Engineer: The target is a sensor histidine kinase from Flavobacterium, and the binder is a 64-residue miniprotein.
Target sequence: NSRKIAHGLLPPVLDKFGLHAGVEELCLEFNSSKLMSVNYENHVSFDILDNDRHLHVFRILQELMNNSLRHGKATVISILFENDKDGKICYYSDNGIGFDLTKYKNQKGLGMKNIESRVAFLKGTIAMNSSINNGISVVFNF
Starting binder: KLERYFNFLKGNINFKSKEQQKEYFQEFMEYMKEKGVTDDSSSSTIHENAKEFAEYAKEKLEKQ

In silico complex, binder last:
């Protein structure tokens, strides 16, 4: 709590040490709940000068991880940052109960719309797949 | 590079043992080779084929 900057939107670790360190701290927070395990692997170099863009990535992950905990009964979350020829990619997966996208069209809540807006700000695209008992799979570039 | 995607996806697979995980990693590498997917392939190509393998592996293990 005391690590958040009152005047800004940047978590202190992200602001000072960049996105990789910020995501590591986020993963530790979820791991400490003892309700799940987060596997995080990063192969991307994140420039601290781009922290305004990186905040959007951080908030996307935060929302996805909260959803996995609240809705999914997930015991494992996996996150992978990779380079591609035209940018950076995040792969996100959980092993939770999932949902039927075709039946839950109206249940796409404010959280998912916020994620889509952040990806659009990053000038990326996002794809999400889920089915009952197969968790969720999310891919976005930035 | 291919190993990164197996490691990413293995969290969704309930392996019975470390030995079974190693067996499935070898099958994964053979599968990717047959698909023509290498470390030089795009991230999306690697991921899509790795996901197909993971679905196969999950179904196979559920039948055991």
All the structures here are models, and every verdict on binding is a prediction computed from how good the modelled interface looks, not a measurement.
The first trial is N14G, with the starting design as the baseline. What does N14 do there?

Analyst: N14 sits in the binder's loop after helix 1 and has no steady contact with the target. N14G ranks better, so it becomes the baseline. G14 touches nothing on the target either, and the only recorded change nearby is a loss: the binder's N12 gives up a side-chain H-bond to the backbone of target N95. The contacts therefore don't explain the gain. Glycine's flexibility may simply suit this loop.

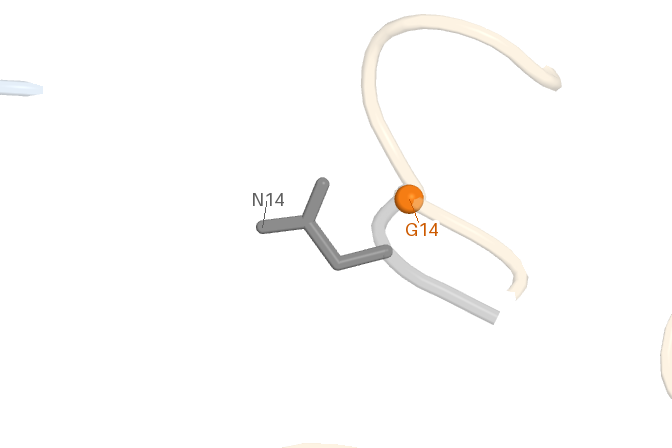
Close-up of N14G, with the old side chain in gray, the new one in orange and the target in blue; no target residue is close enough to be drawn. Throughout, dashed lines are the polar contacts of just the one model drawn; the description keeps to bonds found in a majority of the models.

Engineer: The second trial puts three mutations on that baseline: R4V, N12E and S43Q. What is being replaced?

Analyst: R4, on helix 1, forms a salt bridge with target E82, H-bonds to H43 and packs against both. N12, further along the same helix, H-bonds to the side chain of S93 and the backbone of D94. S43, at the start of helix 3, packs on D84, H-bonds to Y91 through its side chain, and uses its own backbone to H-bond to D84 and Y91. The triple mutant is a far poorer predicted binder, and the baseline stays. The model no longer places the binder with confidence, so there are no new contacts to read. One likely contributor is valine at position 4, which has no charge to offer E82, but the three changes can't be separated.

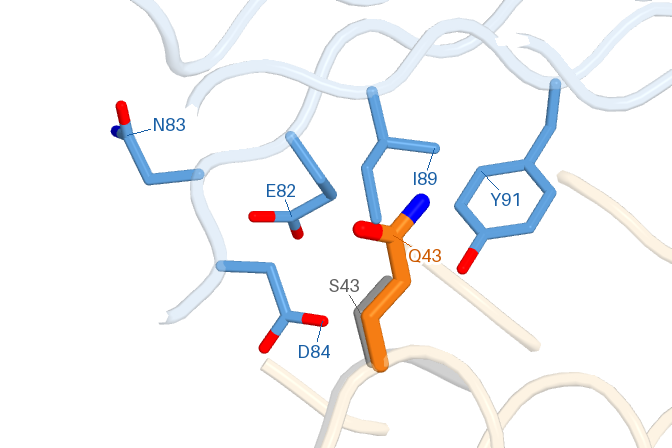
Close-up of S43Q, laid onto the earlier design's pose, near target residues E82, N83, D84, I89 and Y91.

Engineer: Next is R4L with F8H and N12H. R4 and N12 are as you described, so what does F8 do?

Analyst: F8 is in the middle of helix 1. Its ring packs across target S78, I79, L80, Y91, Y92 and S93, and its backbone H-bonds to S78. The combination is expected to hurt badly, and the baseline is unchanged. Again no trustworthy placement comes out. Histidine is more polar than phenylalanine, which probably suits this largely greasy patch less well, though R4L or N12H could be as much to blame.

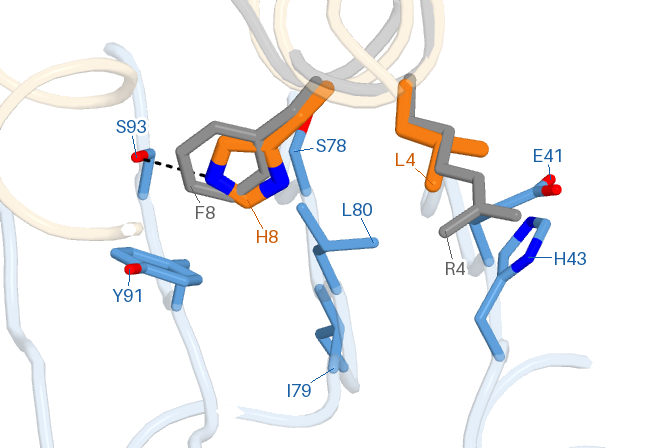
Close-up of R4L and F8H, with target residues E41, H43, S78, I79, L80, Y91 and S93.

Engineer: And R4Y, Y5A and S42A together?

Analyst: R4 still holds E82 and H43. Its helix 1 neighbour Y5 packs on target L80, E82 and Y91, while S42, in the loop before helix 3, only grazes D84. By the score this variant is vastly inferior, and it is not carried forward. The predicted interface dissolves, leaving no contacts to compare. Y5A removes a whole aromatic ring and R4Y removes a positive charge; either could matter, and this trial can't say which.

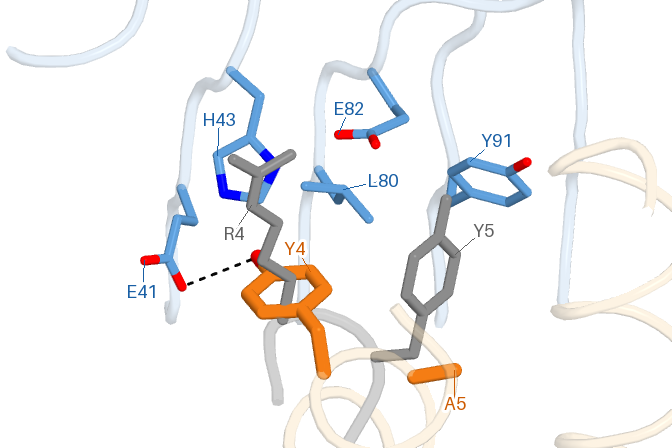
Close-up of R4Y and Y5A, with target residues E41, H43, L80, E82 and Y91.

Engineer: The fifth trial moves to the edges: K1H, K51F and K58I.

Analyst: K1, at the start of the chain, makes slight contact with target E82 and N83. On helix 3, K51 lightly touches N129 and S137, and K58 H-bonds to N134. The result is a large predicted loss, so the baseline holds. No dependable pose survives. Isoleucine can't replace the H-bond from K58, which may be part of the story, but losing such modest contacts doesn't fully explain so big a drop.

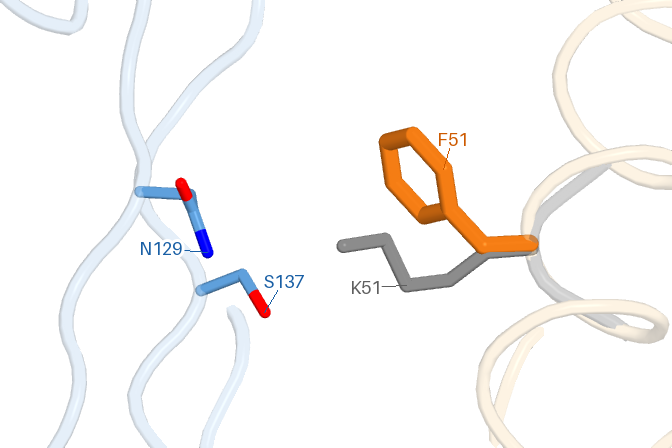
Close-up of K51F, laid onto the earlier design's pose, near target residues N129 and S137.

Engineer: Now R4Y alone. What happens when the arginine is the only thing to go?

Analyst: The mutation takes away the salt bridge to target E82 and the H-bond to H43. On its own it ranks far worse, and R4 stays in the baseline. The binder can't be placed reliably. Since nothing else changes, the loss belongs to this position: tyrosine is big enough to fill space, but it carries no positive charge to pair with E82, and that is the likeliest reason.

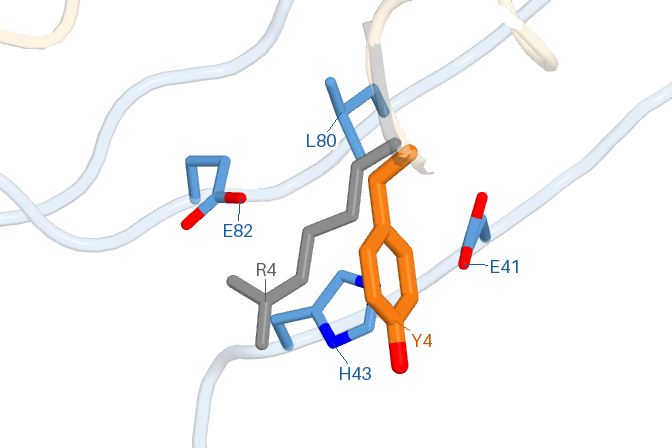
Close-up of R4Y, laid onto the earlier design's pose, near target residues E41, H43, L80 and E82.

Engineer: Another single change: S43V, at the start of helix 3.

Analyst: S43 packs on target D84 and H-bonds to Y91 with its side chain, while its backbone H-bonds to both residues. S43V is expected to hurt severely, and the serine is kept. The modelled complex loses its confident arrangement. Valine has no hydroxyl, so it can't make the side-chain H-bond to Y91, and its greasy surface is a poor match for the charged D84.

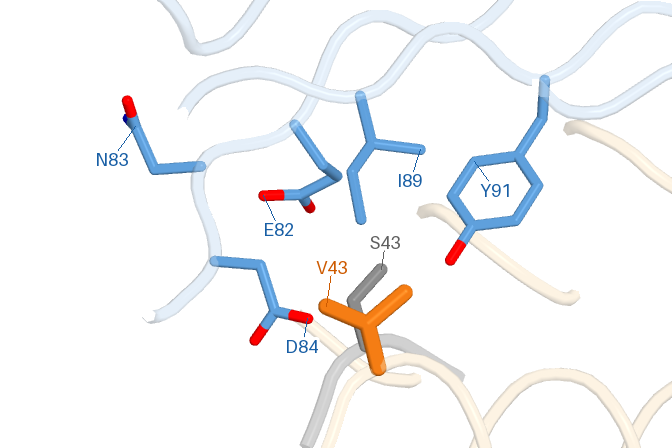
Close-up of S43V, laid onto the earlier design's pose, near target residues E82, N83, D84, I89 and Y91.

Engineer: The eighth trial has four mutations: N12L, S44K, H47Y and K51M.

Analyst: N12 is the helix 1 residue that H-bonds to target S93 and the backbone of D94. The other three are on helix 3: S44 brushes D84 and Y91, H47 packs on Y91, and K51 skims N129 and S137. Together they make a better predicted binder, and all four enter the baseline. L12 now packs on S78, S93, D94 and N95. K44 packs on I89 and H-bonds to Y91 through its backbone, Y47 packs on Y91 and V139, and M51 only grazes S93 and S137. The gain probably comes from broader packing, but no single mutation can claim it.

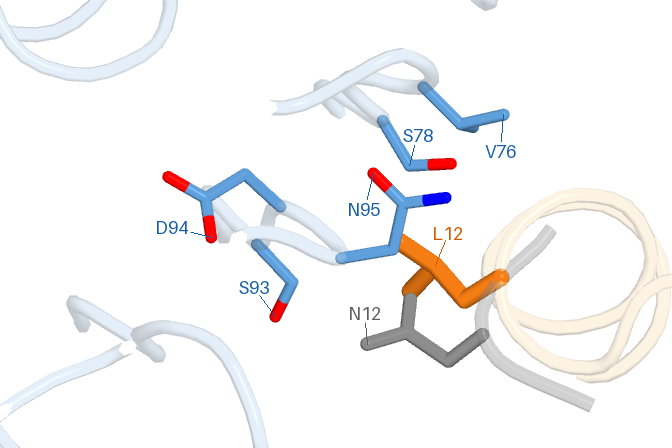
Close-up of N12L, with target residues V76, S78, S93, D94 and N95.

Engineer: On that new baseline come N7K, L12T, S41D and Y47L.

Analyst: N7, on helix 1, lightly touches target E41. L12 and Y47 make the packing contacts just described, and S41, in the loop before helix 3, reaches nothing steadily. This set ranks far worse, so the baseline remains. There is no confident interface left to inspect. Threonine is smaller and more polar than leucine, and leucine lacks tyrosine's ring, so both packing sites are probably weakened, in unknown proportion.

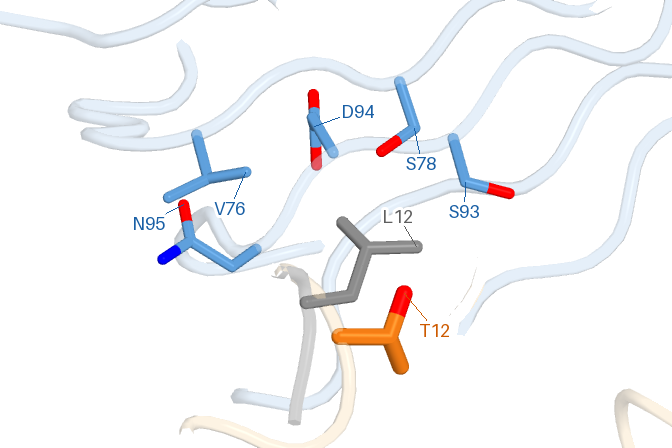
Close-up of L12T, laid onto the earlier design's pose, near target residues V76, S78, S93, D94 and N95.

Engineer: What about K1Q, F8R, L12K and Y47K?

Analyst: K1 barely reaches target E82. The other three are packing residues: F8 on the S78 to L80 stretch and Y91 to S93, L12 on S78 and S93 to N95, and Y47 on Y91 and V139. A steep predicted loss follows, and none of the four is kept. The model finds no convincing way to dock the variant. Three packing side chains become long and charged at once, which likely strips the interface of its greasy centre.

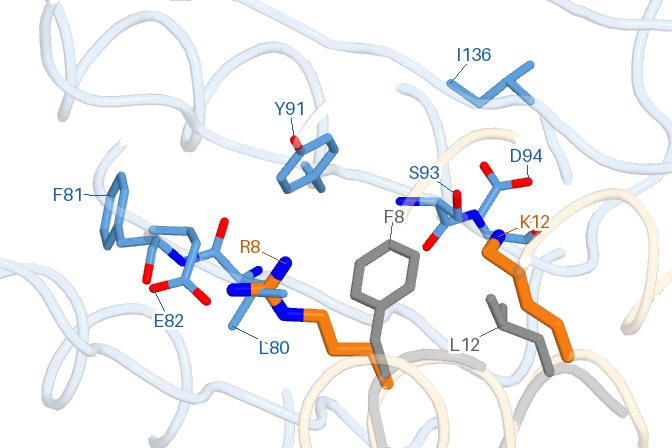
Close-up of F8R and L12K, laid onto the earlier design's pose, near target residues L80, F81, E82, Y91, S93, D94 and I136.

Engineer: D39E looks far gentler. Does D39 meet the target at all?

Analyst: It doesn't: D39 is in the loop before helix 3, with no steady target contact. The score hardly moves, and the baseline keeps D39. E39 makes no target contact either. The swap preserves the negative charge and adds only a little length, away from the interface, so a neutral result is unsurprising.

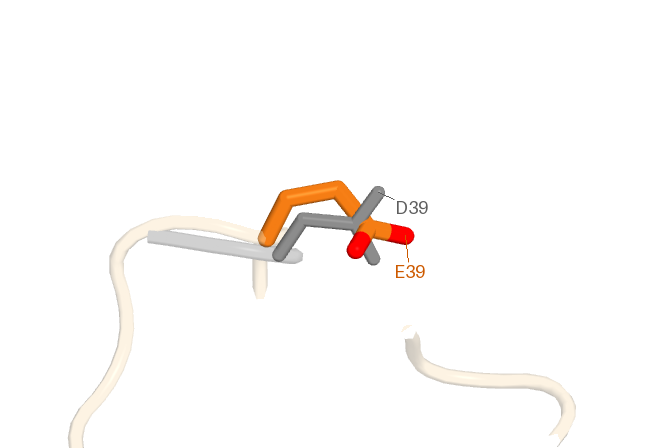
Close-up of D39E; no target residue is close enough to be drawn.

Engineer: Back to position 4 with R4N, alone.

Analyst: In the current baseline, R4 packs on target H43 and keeps its salt bridge with E82. R4N is an inferior binder by the score, plainly though not drastically, so arginine stays. N4 H-bonds to both H43 and E82 and still packs on H43. Around it, K1 packs on E82, Y5 gains an H-bond to Y91 and S43 gains one to D84, but S43 loses its side-chain H-bond to Y91 and K44 its backbone one. Asparagine is polar but uncharged, so losing the salt bridge is the likely cost.

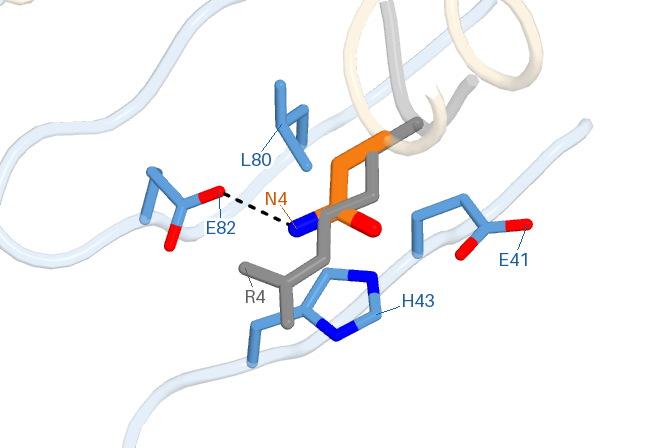
Close-up of R4N, with target residues E41, H43, L80 and E82.

Engineer: Then L9I, also on helix 1.

Analyst: L9 has no steady contact with the target. The mutation makes next to no difference to the prediction, and L9 is retained. I9 doesn't touch the target, though L12 no longer packs on S78. Leucine and isoleucine are equally greasy and alike in size, which fits the flat result.

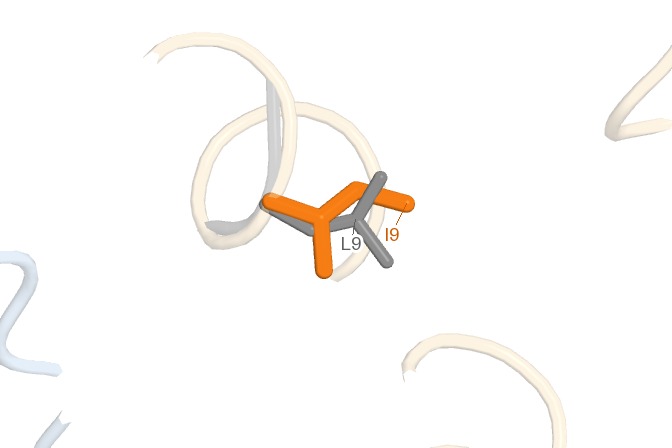
Close-up of L9I; no target residue is close enough to be drawn.

Engineer: The next set is K1R, Y5A, F8L and K44V.

Analyst: K1 just reaches target E82. Y5 packs on L80 and Y91, F8 covers its broad patch from S78 to S93, and K44 packs on I89 while its backbone H-bonds to Y91. The four together are expected to hurt a great deal, and the baseline stands. No reliable contacts remain. F8L keeps a greasy side chain but loses the ring, and Y5A loses nearly everything beyond the backbone, so missing aromatic surface is a fair suspicion.

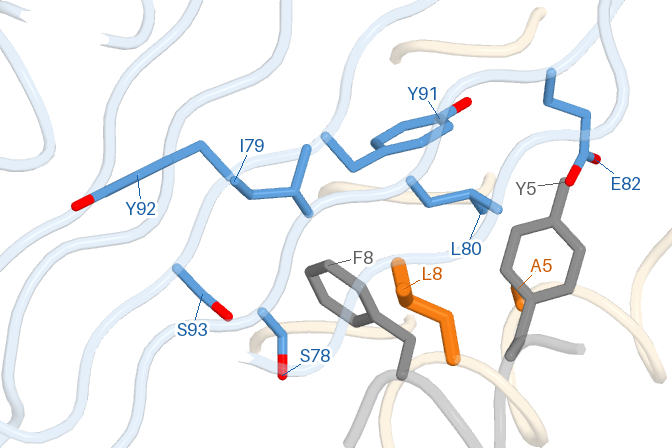
Close-up of Y5A and F8L, with target residues S78, I79, L80, E82, Y91, Y92 and S93.

Engineer: And K1D, R4K, Y5R and L12K? R4K at least keeps the charge.

Analyst: It does, so charge loss at position 4 can't be the explanation here. The old residues are K1 near target E82, R4 on H43 and E82, Y5 on L80 and Y91, and L12 on S78 and S93 to N95. The variant is a much poorer predicted binder and is dropped. Its pose is too uncertain to interpret. Y5R and L12K put charge where packing was, and K1D sets a negative charge near E82; any of these may contribute. R4K itself remains untested.

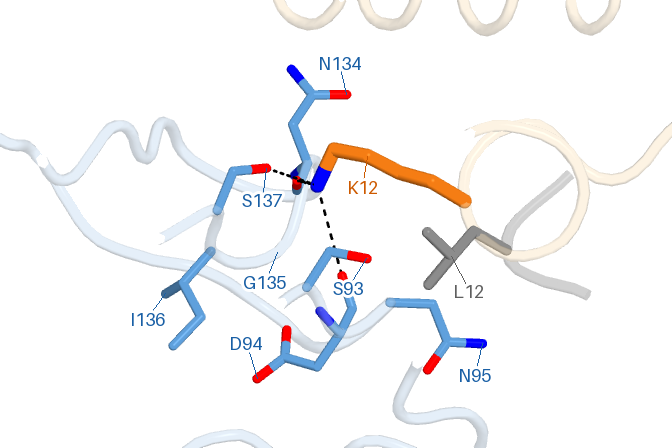
Close-up of L12K, with target residues S93, D94, N95, N134, G135, I136 and S137.

Engineer: Now K1E, S43A, K44R and Y47W.

Analyst: K1 is the light contact to target E82. S43 engages D84 and Y91, K44 packs on I89 and H-bonds to Y91 by its backbone, and Y47 packs on Y91 and V139. By the score the quadruple mutant is far inferior, leaving the baseline as it was. The interface can't be modelled with confidence. Alanine, like valine before it, lacks the hydroxyl that S43 uses on Y91, which is a plausible factor. Y47W keeps an aromatic ring, but its own effect is hidden among the others.

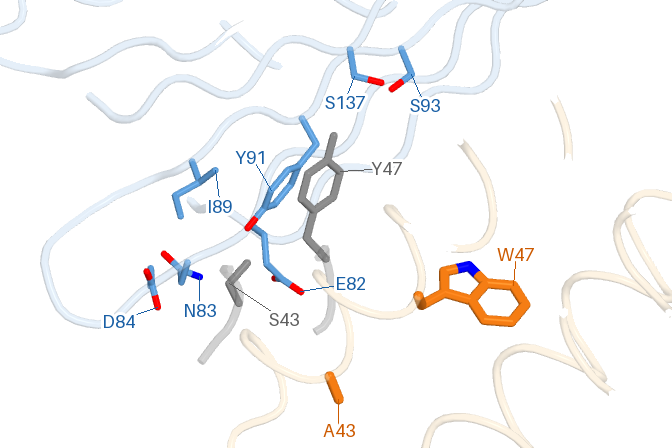
Close-up of S43A and Y47W, laid onto the earlier design's pose, near target residues E82, N83, D84, I89, Y91, S93 and S137.

Engineer: Helix 1 takes four mutations next: R4T, Y5S, N7Y and L12S.

Analyst: R4 pairs with target E82 and packs on H43, Y5 packs on L80 and Y91, N7 brushes E41, and L12 packs on S78, S93, D94 and N95. The outcome is a severe predicted loss, and the baseline is untouched. The binder has no settled position in the model. Threonine and two serines are small and uncharged, so the salt bridge and much of the packing probably go together.

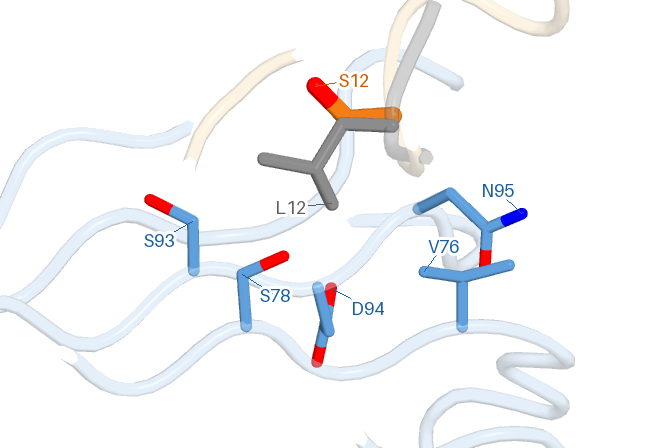
Close-up of L12S, laid onto the earlier design's pose, near target residues V76, S78, S93, D94 and N95.

Engineer: The eighteenth trial is E30K, Y31F and A54K. Are any of these at the interface?

Analyst: None of the old residues is. E30 and Y31 lie on helix 2 and A54 on helix 3, all without steady target contact. The trio ranks better, and it becomes the baseline. K54 merely grazes target N134, while K30 and F31 touch nothing. The contacts don't account for the gain, and the three mutations can't be told apart.

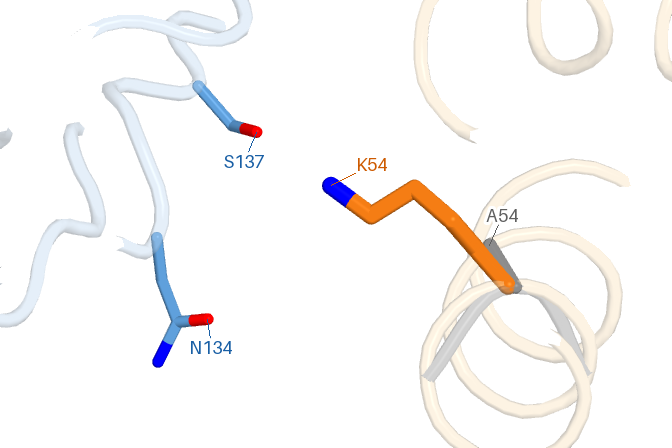
Close-up of A54K, with target residues N134 and S137.

Engineer: Last, Y5F on its own.

Analyst: Y5 packs on target L80, E82 and Y91. Removing its hydroxyl leaves the prediction about level, so Y5 stays. F5 packs on the same three residues. Nearby, S43 starts packing on Y91 but loses its packing on D84 and its backbone H-bond there. The ring seems to do the work at this position, not the hydroxyl.

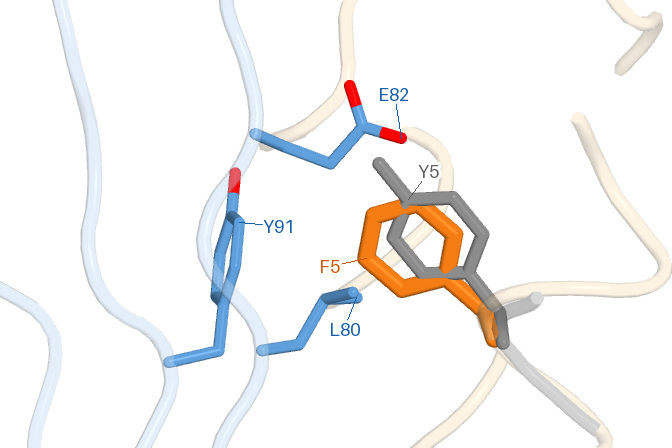
Close-up of Y5F, with target residues L80, E82 and Y91.

Engineer: So which design finishes best, and what does this target want from a binder?

Analyst: The best is the baseline set by the eighteenth trial. It carries N14G, N12L, S44K, H47Y, K51M, E30K, Y31F and A54K, and is a far better predicted binder than the start.
Final design: KLERYFNFLKGLIGFKSKEQQKEYFQEFMKFMKEKGVTDDSSSKTIYENAMEFKEYAKEKLEKQ

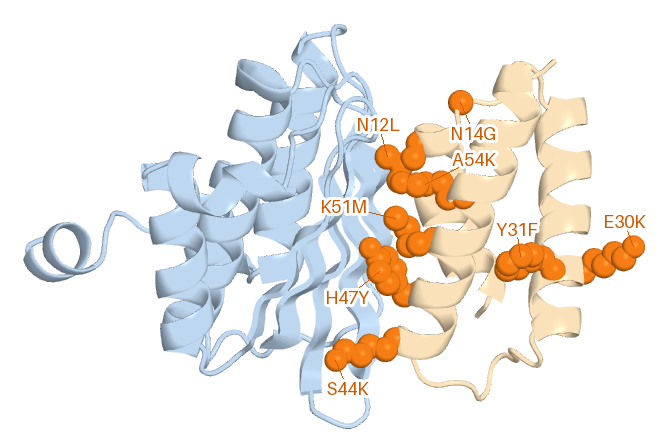
The whole final complex, with the target in pale blue, the binder in pale orange and the side chains that differ from the start as orange spheres.

Analyst: The predictions favor a greasy, aromatic centre with polar and charged contacts around it. The clearest evidence is at position 4, which wants arginine for target E82 and H43: tyrosine alone costs a lot and asparagine alone costs less. Position 43 wants a small side chain with a hydroxyl, facing D84 and Y91, and valine alone is heavily penalized. Position 5 wants an aromatic ring against L80 and Y91, where phenylalanine does as well as tyrosine.

Other lessons are less certain because the mutations came in groups. F8 fills the patch from S78 to S93, and every set that replaces it, with histidine, arginine or leucine, fares far worse. Leucine at 12 and tyrosine at 47 arrive with a gain, and sets that swap them out lose badly. K44 adds packing on I89, and N7 H-bonds to N39 and E41 in the final model, but neither is tested alone.

What to avoid, then, is losing the positive charge at 4 or the hydroxyl at 43, and, more tentatively, putting small or charged side chains where 5, 8 and 12 pack. Positions away from the target still deserve attention: N14G improves the prediction without touching it.